# Changing a minibinder against a bacterial cold-shock protein

A lone tryptophan marked the site on this bacterial cold-shock protein, lying on a β-sheet among other aromatic residues and bordered by lysine-bearing loops.

Target sequence: MSQGTVKWFNPAKGYGFITPDEGGTDVFVHFSALDASLTRNGERNLAEGQRVEFQIISGQKGPQAEQVQLV

The starting minibinder, 79 residues long, faced the sheet with helices 2 and 3.

Starting sequence: SPALTPEIVVAAVRRVLRLSPEEAEEIRDLAEDVLEVYSDDQREALDRILDFIAYFLPAGRFSRRDRRRVARLIRAELQ

In silico complex, binder last:
């Protein structure tokens, strides 16, 4: 599990980027990768500046965040 | 050098693969958002836009080779 800070998240479109504490490139996150504990009023969202834990999954589509939770 | 714009991104992607009007609109909207977020680093903005495109298009539609071709086309446009 990596830790990082939400750089930006568009709640209407459901995507954004997380800046990892370890450095390197910012990591793409889609709302479907957010843990259910991040559900508010039936919507899974993040806000800029939130501290999160996540896995970085690398595949044919490139790196992306998964299993995103609040720290 | 000319600035990177959402229109330049969409045009470059269309030279490499077909986009439906809906896909083009989504890529344009994303590019606009990302360029605003990374307004002081066009190279990082471009890389993040390409990450998004790779995520949202079906597997196999946007290969690593396609990504390099789009990046090359955009860099040429910005010279």
């Amino acid at each position: 599990m990596s830790q990082g800070t939400v750089k930006w998240f568009n709640p209407a479109k459901g995507y954004g980027f997380i800046t990892p504490d370890e450095g390197g490139t910012d990591v793409f996150v889609h709302f479907s990768a957010l843990d259910a504990s991040l559900t508010r009023n039936g919507e899974r969202n993040l806000a800029e500046g939130q501290r999160v834990e996540f896995q970085i999954i690398s595949g044919q589509k490139g790196p992306q965040a998964e299993q995103v939770q609040l720290v | 050098s000319p600035a990177l714009t959402p229109e330049i991104v969409v045009a470059a992607v269309r030279r490499v693969l077909r986009l439906s009007p809906e896909e083009a609109e989504e890529i344009r909207d994303l590019a606009e958002d990302v360029l605003e977020v990374y307004s002081d680093d066009q190279r990082e903005a471009l890389d993040r836009i390409l990450d998004f495109i790779a995520y949202f298009l079906p597997a196999g539609r946007f290969s690593r080779r396609d990504r390099r071709r789009v990046a090359r086309l955009i860099r040429a446009e910005l010279q």

All structures were predicted, and each outcome came from comparing computed interfaces, with nothing measured. Each round made one change to the parent, the best design so far, and only improvements were carried forward.

## Round 1: glutamine in place of Glu44

Binder Glu44, on helix 3, lay near the like charge of target Asp26. Scored the glutamine. Predicted verdict: neutral. Gln44 only grazed Asp26, so the repulsion it removed had probably cost little.

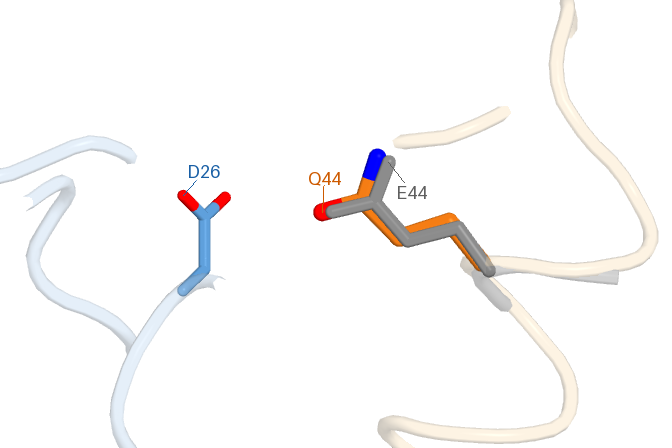
Glutamine (orange) in place of binder Glu44 (gray), with target Asp26 (blue). These views use one predicted model apiece and draw its polar contacts as dashes; a bond that most other predictions lack is treated as absent in the text.

## Round 2: leucine in place of Phe56

Binder Phe56, on helix 3, had no consistent contact with the target. Versus the parent, the leucine variant was predicted to bind far worse. Leu56 brushed target Tyr15, and among other rearrangements binder Tyr55 lost its hydrogen bond to target His30. The ring may have supported its neighbours, since its own contacts did not explain the loss.

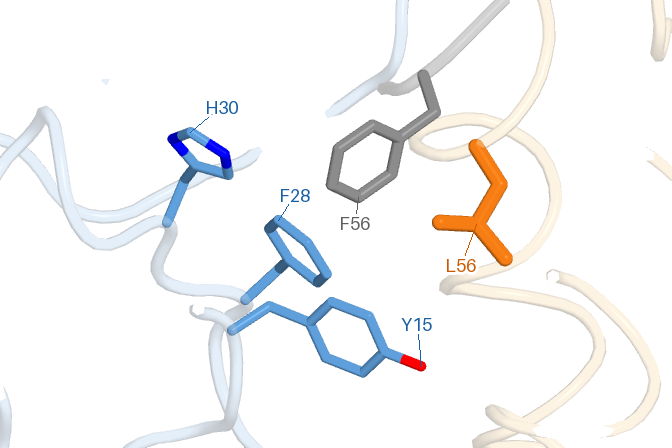
Leucine in place of binder Phe56, with target Tyr15, Phe28 and His30.

## Round 3: asparagine in place of Asp33

Binder Asp33, on helix 2, rested against the target's Trp8, hydrogen-bonded to its Asn10 and Tyr15, and formed a salt bridge with its Lys13. Next to the parent, the asparagine variant was expected to bind worse. Asn33 kept only the Trp8 packing, while binder Glu26 paired with Lys13. With size nearly unchanged, the missing charge was the likely cause.

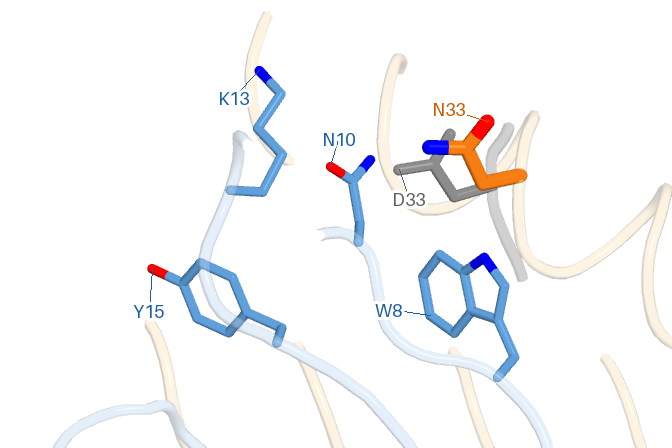
Asparagine in place of binder Asp33, with target Trp8, Asn10, Lys13 and Tyr15.

## Round 4: threonine in place of Tyr55

Binder Tyr55, on helix 3, lay against target Phe28, His30 and Gln64, hydrogen-bonding to His30 and the target's Lys61 backbone. Scored the threonine. Predicted verdict: a gain, making this the new parent.

Thr55 touched His30 and hydrogen-bonded to Gln64, and the binder shifted. Its Val37 moved from target Lys7 to Phe17, its Asp33 settled against target Tyr15, and its Tyr38 reached target Thr25. The smaller side chain may have allowed a better seating, outweighing the lost links from binder Asp29 to target Lys13 and from Asp33 to target Asn10.

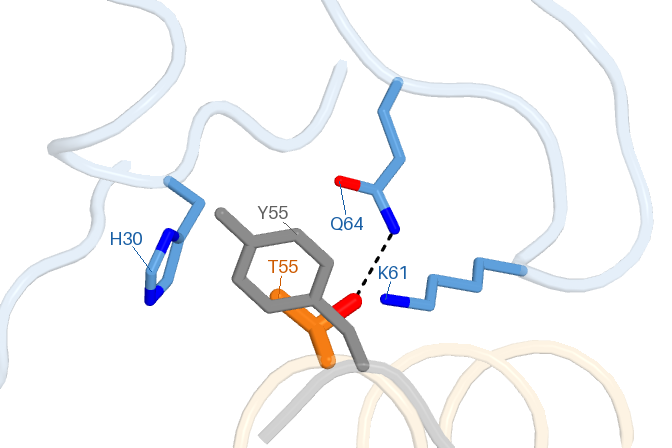
Threonine in place of binder Tyr55, with target His30, Lys61 and Gln64.

## Round 5: leucine in place of Ala54

Binder Ala54, on helix 3, scarcely reached target Lys61. Versus the parent, leucine gave about equal predicted binding. Leu54 skimmed target Gln60 and Lys61, and binder Arg64 gained a hydrogen bond to the Gln60 backbone. The added hydrophobic bulk apparently found little to cover.

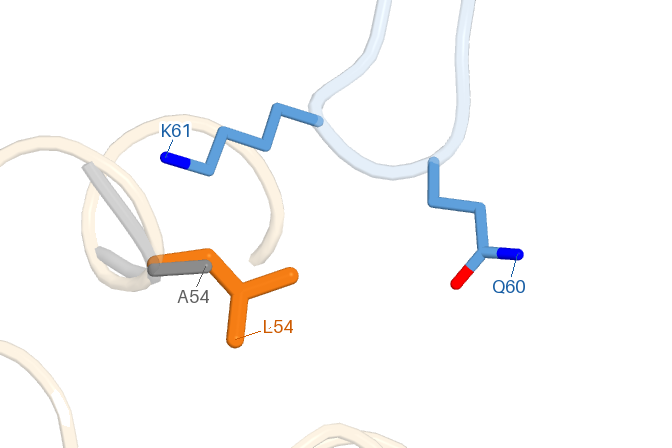
Leucine in place of binder Ala54, with target Gln60 and Lys61.

## Round 6: aspartate in place of Phe52

Binder Phe52, on helix 3, pressed against target Phe28 and Gln64. Next to the parent, the aspartate variant was predicted to bind far worse. No reliable complex emerged. A small charged group was probably a poor partner for the Phe28 ring.

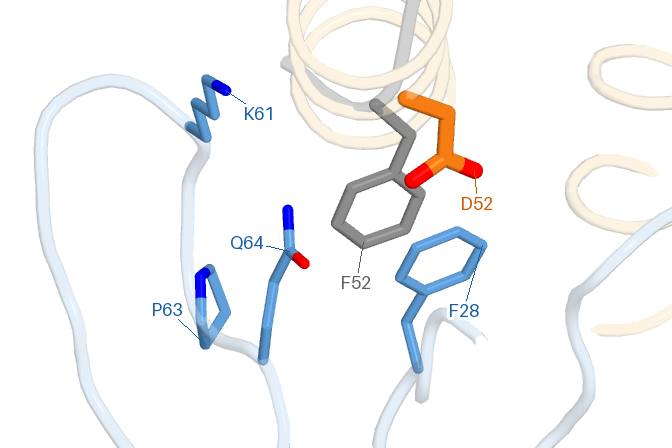
Aspartate in place of binder Phe52, with target Phe28, Lys61, Pro63 and Gln64.

## Round 7: serine in place of Thr55

Binder Thr55 touched target His30 and hydrogen-bonded to target Gln64. Scored the serine. Predicted verdict: a large loss. The binder could not be placed with confidence. Serine retained the hydroxyl, which suggested that threonine's methyl group mattered in this parent.

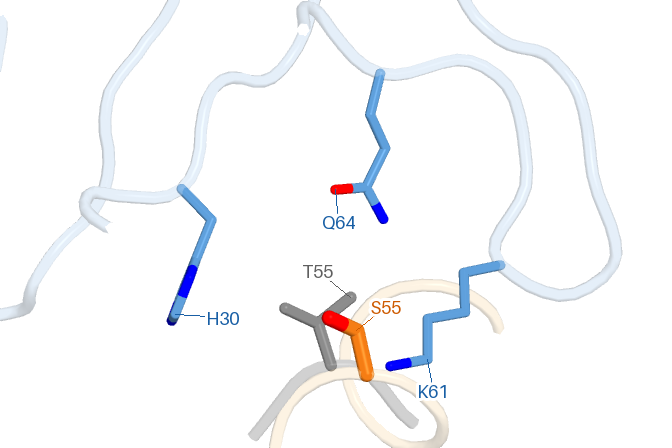
Serine in place of binder Thr55, with target His30, Lys61 and Gln64.

## Round 8: isoleucine in place of Phe52

The ring of binder Phe52 met target Phe28 and Gln64. Versus the parent, isoleucine made computed binding far worse. Ile52 contacted target Tyr15, Phe17 and Phe28, but the binder moved, and its Leu30 and Asp33 lost their hold on Tyr15. A branched side chain seemed unable to preserve the seating that a flat ring allowed.

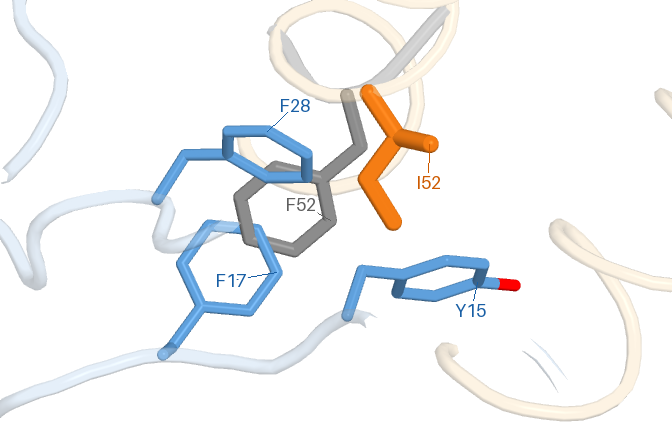
Isoleucine in place of binder Phe52, with target Tyr15, Phe17 and Phe28.

## Round 9: glutamate in place of Asp33

Binder Asp33 now lay against target Trp8 and Tyr15, hydrogen-bonding to the latter and pairing with target Lys13. Next to the parent, the glutamate variant was expected to bind far worse. Its placement was uncertain. Since the charge was unchanged, the extra length was probably at fault.

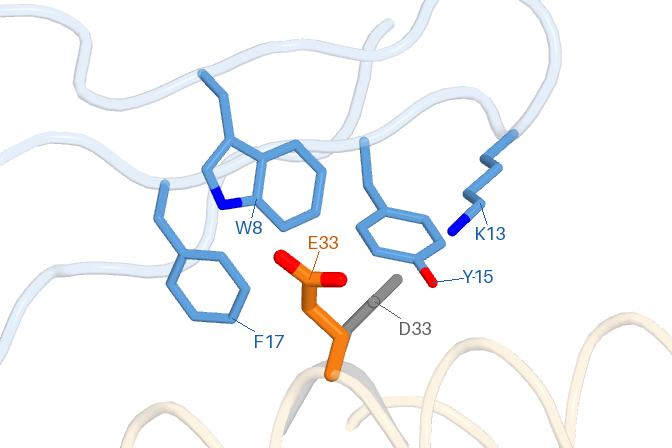
Glutamate in place of binder Asp33, with target Trp8, Lys13, Tyr15 and Phe17.

## Round 10: valine in place of Asp51

Binder Asp51, on helix 3, leaned on the target loop at Lys61 and Gly62. Scored the valine. Predicted verdict: a large loss. There was no dependable arrangement to inspect, but a branched, nonpolar group may have suited this polar loop poorly.

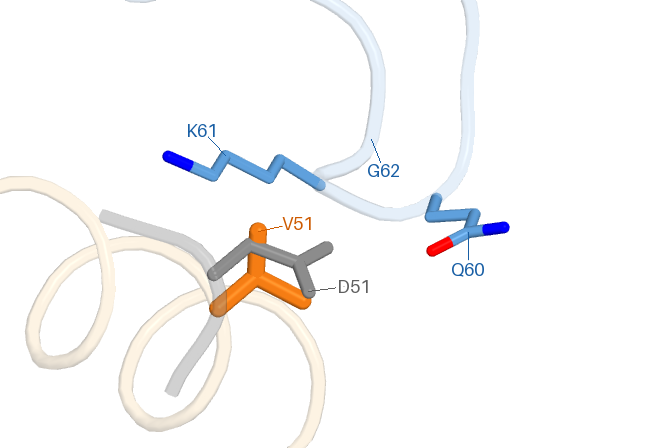
Valine in place of binder Asp51, with target Gln60, Lys61 and Gly62.

## Round 11: asparagine in place of Ala54

Binder Ala54 made only glancing contact with target Lys61. Versus the parent, the asparagine variant was predicted to bind better, and it became the parent, with Thr55 retained. Asn54 itself still only grazed Lys61. However, binder Asp29 gained a backbone hydrogen bond with target Tyr15, and binder Phe52 reached target Gly62, suggesting an indirect benefit.

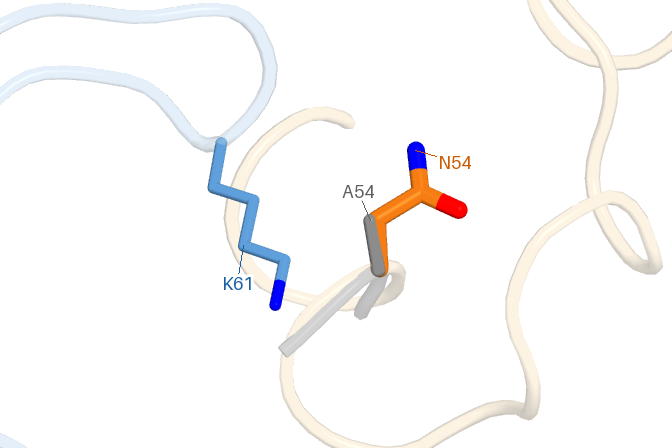
Asparagine in place of binder Ala54, with target Lys61.

## Round 12: leucine in place of Val37

Binder Val37, on helix 2, sat against target Phe17. Next to the parent, the leucine variant had far worse predicted binding. No convincing complex formed in the model. Both side chains were hydrophobic, so leucine was perhaps too long for the space.

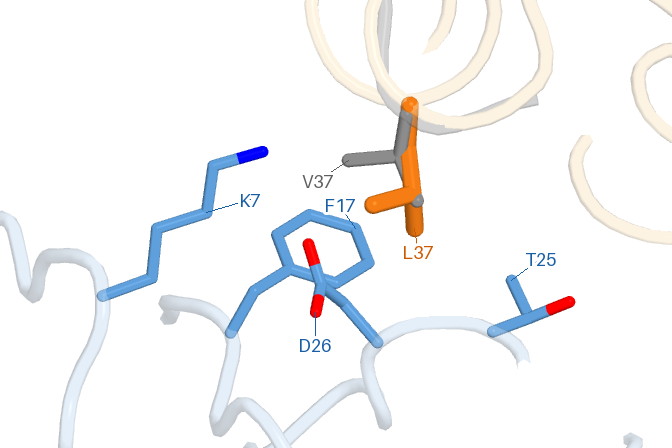
Leucine in place of binder Val37, with target Lys7, Phe17, Thr25 and Asp26.

## Round 13: tyrosine in place of Phe52

Binder Phe52 now touched target Phe28, Gly62 and Gln64. Scored the tyrosine. Predicted verdict: neutral. Tyr52 kept those contacts and hydrogen-bonded to the backbone of target Pro63, while binder Phe56 lost the contact it had by then made with Phe28. The retained ring probably preserved the fit, with no net benefit from the hydroxyl.

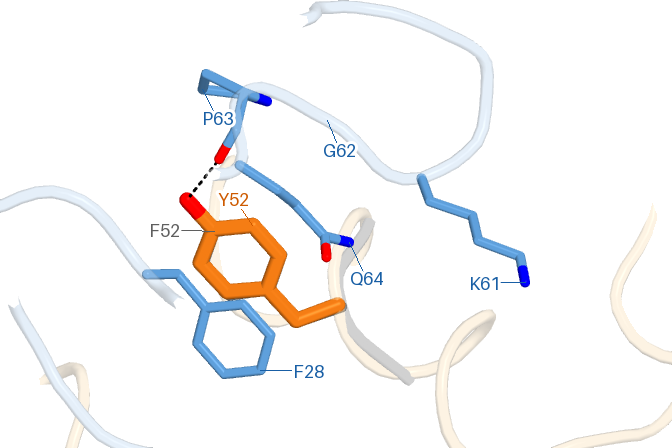
Tyrosine in place of binder Phe52, with target Phe28, Gly62, Pro63 and Gln64.

## Round 14: methionine in place of Leu30

Binder Leu30, on helix 2, met target Tyr15 through packing and a backbone hydrogen bond. Versus the parent, methionine was computed to make binding far worse. Met30 kept the packing without the bond, and other losses included the hydrogen bond from binder Thr55 to target Gln64. The longer, more flexible chain may have unsettled both helices' contacts.

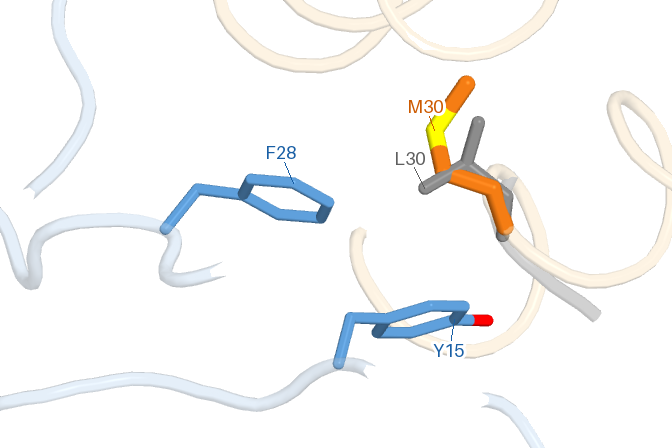
Methionine in place of binder Leu30, with target Tyr15 and Phe28.

## Round 15: proline in place of Asp51

Binder Asp51 still bordered target Lys61 and Gly62. Next to the parent, the proline variant was expected to bind far worse. Its position on the target was unresolved. Lacking a backbone amide hydrogen, proline probably distorted helix 3.

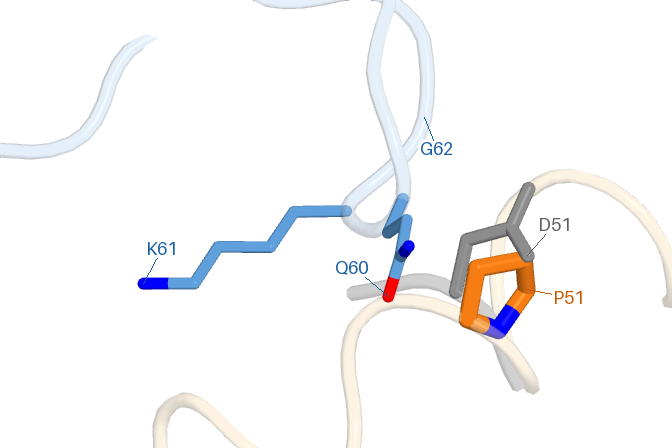
Proline in place of binder Asp51, with target Gln60, Lys61 and Gly62.

## Round 16: aspartate in place of Thr55

Binder Thr55 rested on target His30 and hydrogen-bonded to target Gln64. Scored the aspartate. Predicted verdict: a large loss. Asp55 kept these contacts, adding a backbone hydrogen bond with His30 and a salt bridge to target Lys61, but binder Asp51 and Phe52 stopped packing against target Gly62. Lost packing and the cost of partly burying a charge may have outweighed the new bonds.

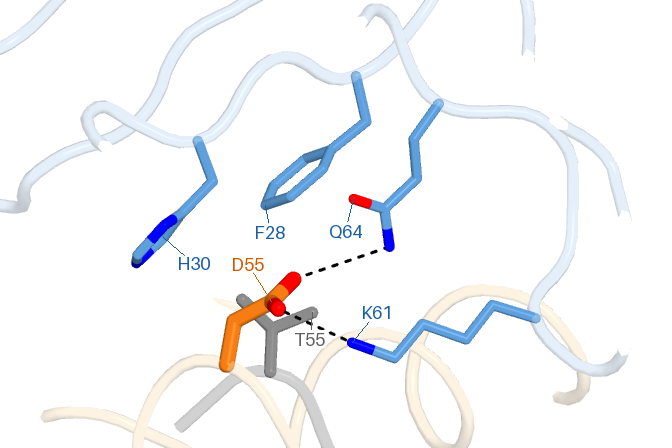
Aspartate in place of binder Thr55, with target Phe28, His30, Lys61 and Gln64.

## Round 17: serine in place of Thr55, beside Asn54

Binder Thr55 engaged target His30 and Gln64 as in round 7, but the parent now carried Asn54. Versus this parent, the serine variant was predicted to bind about equally well. Ser55 kept both partners and added a backbone hydrogen bond with His30, though some packing elsewhere was lost. Asn54, the only difference between the two parents, apparently made the methyl group dispensable.

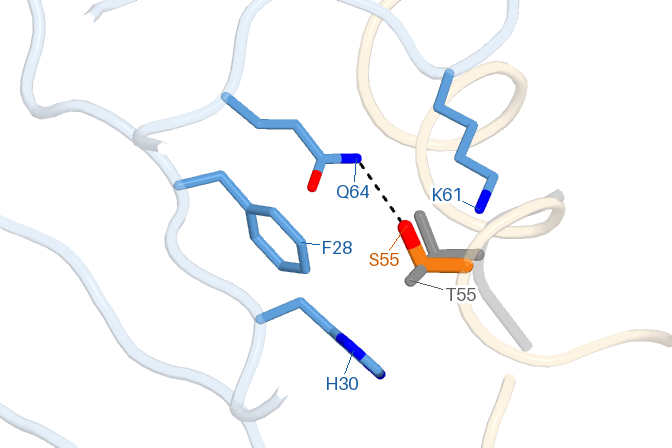
Serine in place of binder Thr55, with target Phe28, His30, Lys61 and Gln64.

## Round 18: glutamate in place of Leu30

Binder Leu30 lay against target Tyr15 and shared a backbone hydrogen bond with it. Next to the parent, the glutamate variant showed far worse computed binding. No trustworthy placement was found. A charged group likely made a poor cover for the aromatic ring.

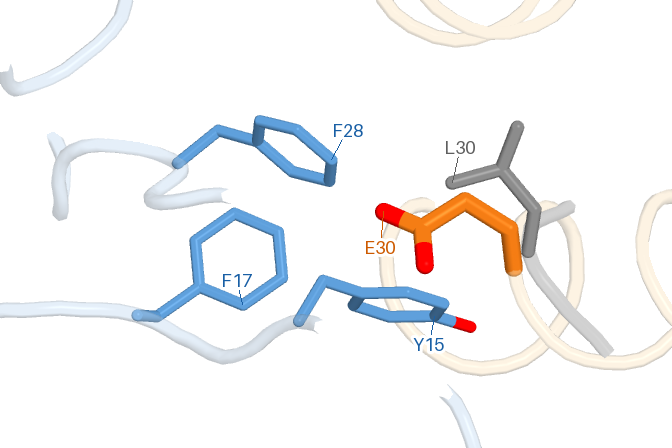
Glutamate in place of binder Leu30, with target Tyr15, Phe17 and Phe28.

## Round 19: tryptophan in place of Phe56

In this parent, binder Phe56 nestled among target Tyr15, Phe28 and His30. Scored the tryptophan. Predicted verdict: a large loss. The modelled complex was too uncertain to read, but the larger ring plausibly overfilled the space.

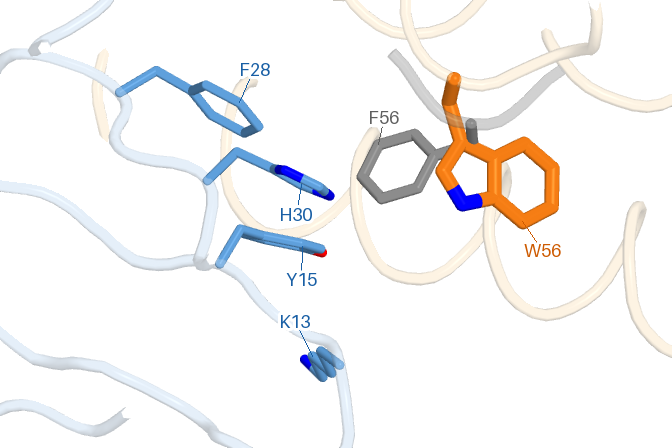
Tryptophan in place of binder Phe56, with target Lys13, Tyr15, Phe28 and His30.

## The resulting design

The best design came from round 11, carrying threonine in place of Tyr55 and asparagine in place of Ala54. It was predicted to bind far better than the start, with a confidently modelled interface.

Final sequence: SPALTPEIVVAAVRRVLRLSPEEAEEIRDLAEDVLEVYSDDQREALDRILDFINTFLPAGRFSRRDRRRVARLIRAELQ

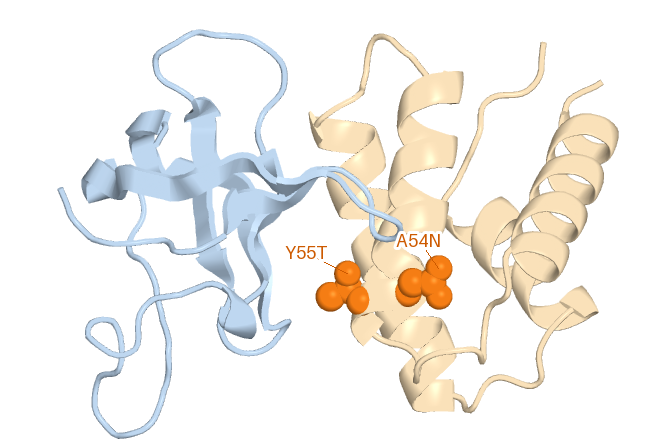
The whole final complex, with the target pale blue, the binder pale orange, and binder Asn54 and Thr55 as orange spheres.

## What the predictions favored

The predictions favored closely fitted side chains over the target's aromatic sheet, with polar groups around them. On binder helix 2, that meant leucine at 30 against target Tyr15, compact valine at 37 against target Phe17, and aspartate at 33 among target Trp8, Lys13 and Tyr15, where both charge and length seemed to count.

On helix 3, they favored aspartate at 51 beside target Lys61 and Gly62, phenylalanine or tyrosine at 52 over target Phe28, and phenylalanine at 56 among target Tyr15, Phe28 and His30. Binder position 55 suited a small, uncharged hydroxyl side chain facing target His30 and Gln64. Serine matched threonine there only alongside binder Asn54, which helped despite hardly touching the target.

The changes to avoid, by these predictions, were negative charge at binder positions 30, 52 and 55, valine or proline at 51, and aliphatic replacements for the rings at 52 and 56. Even chemically similar residues fared badly when they were longer or bulkier at 30, 33, 37 or 56.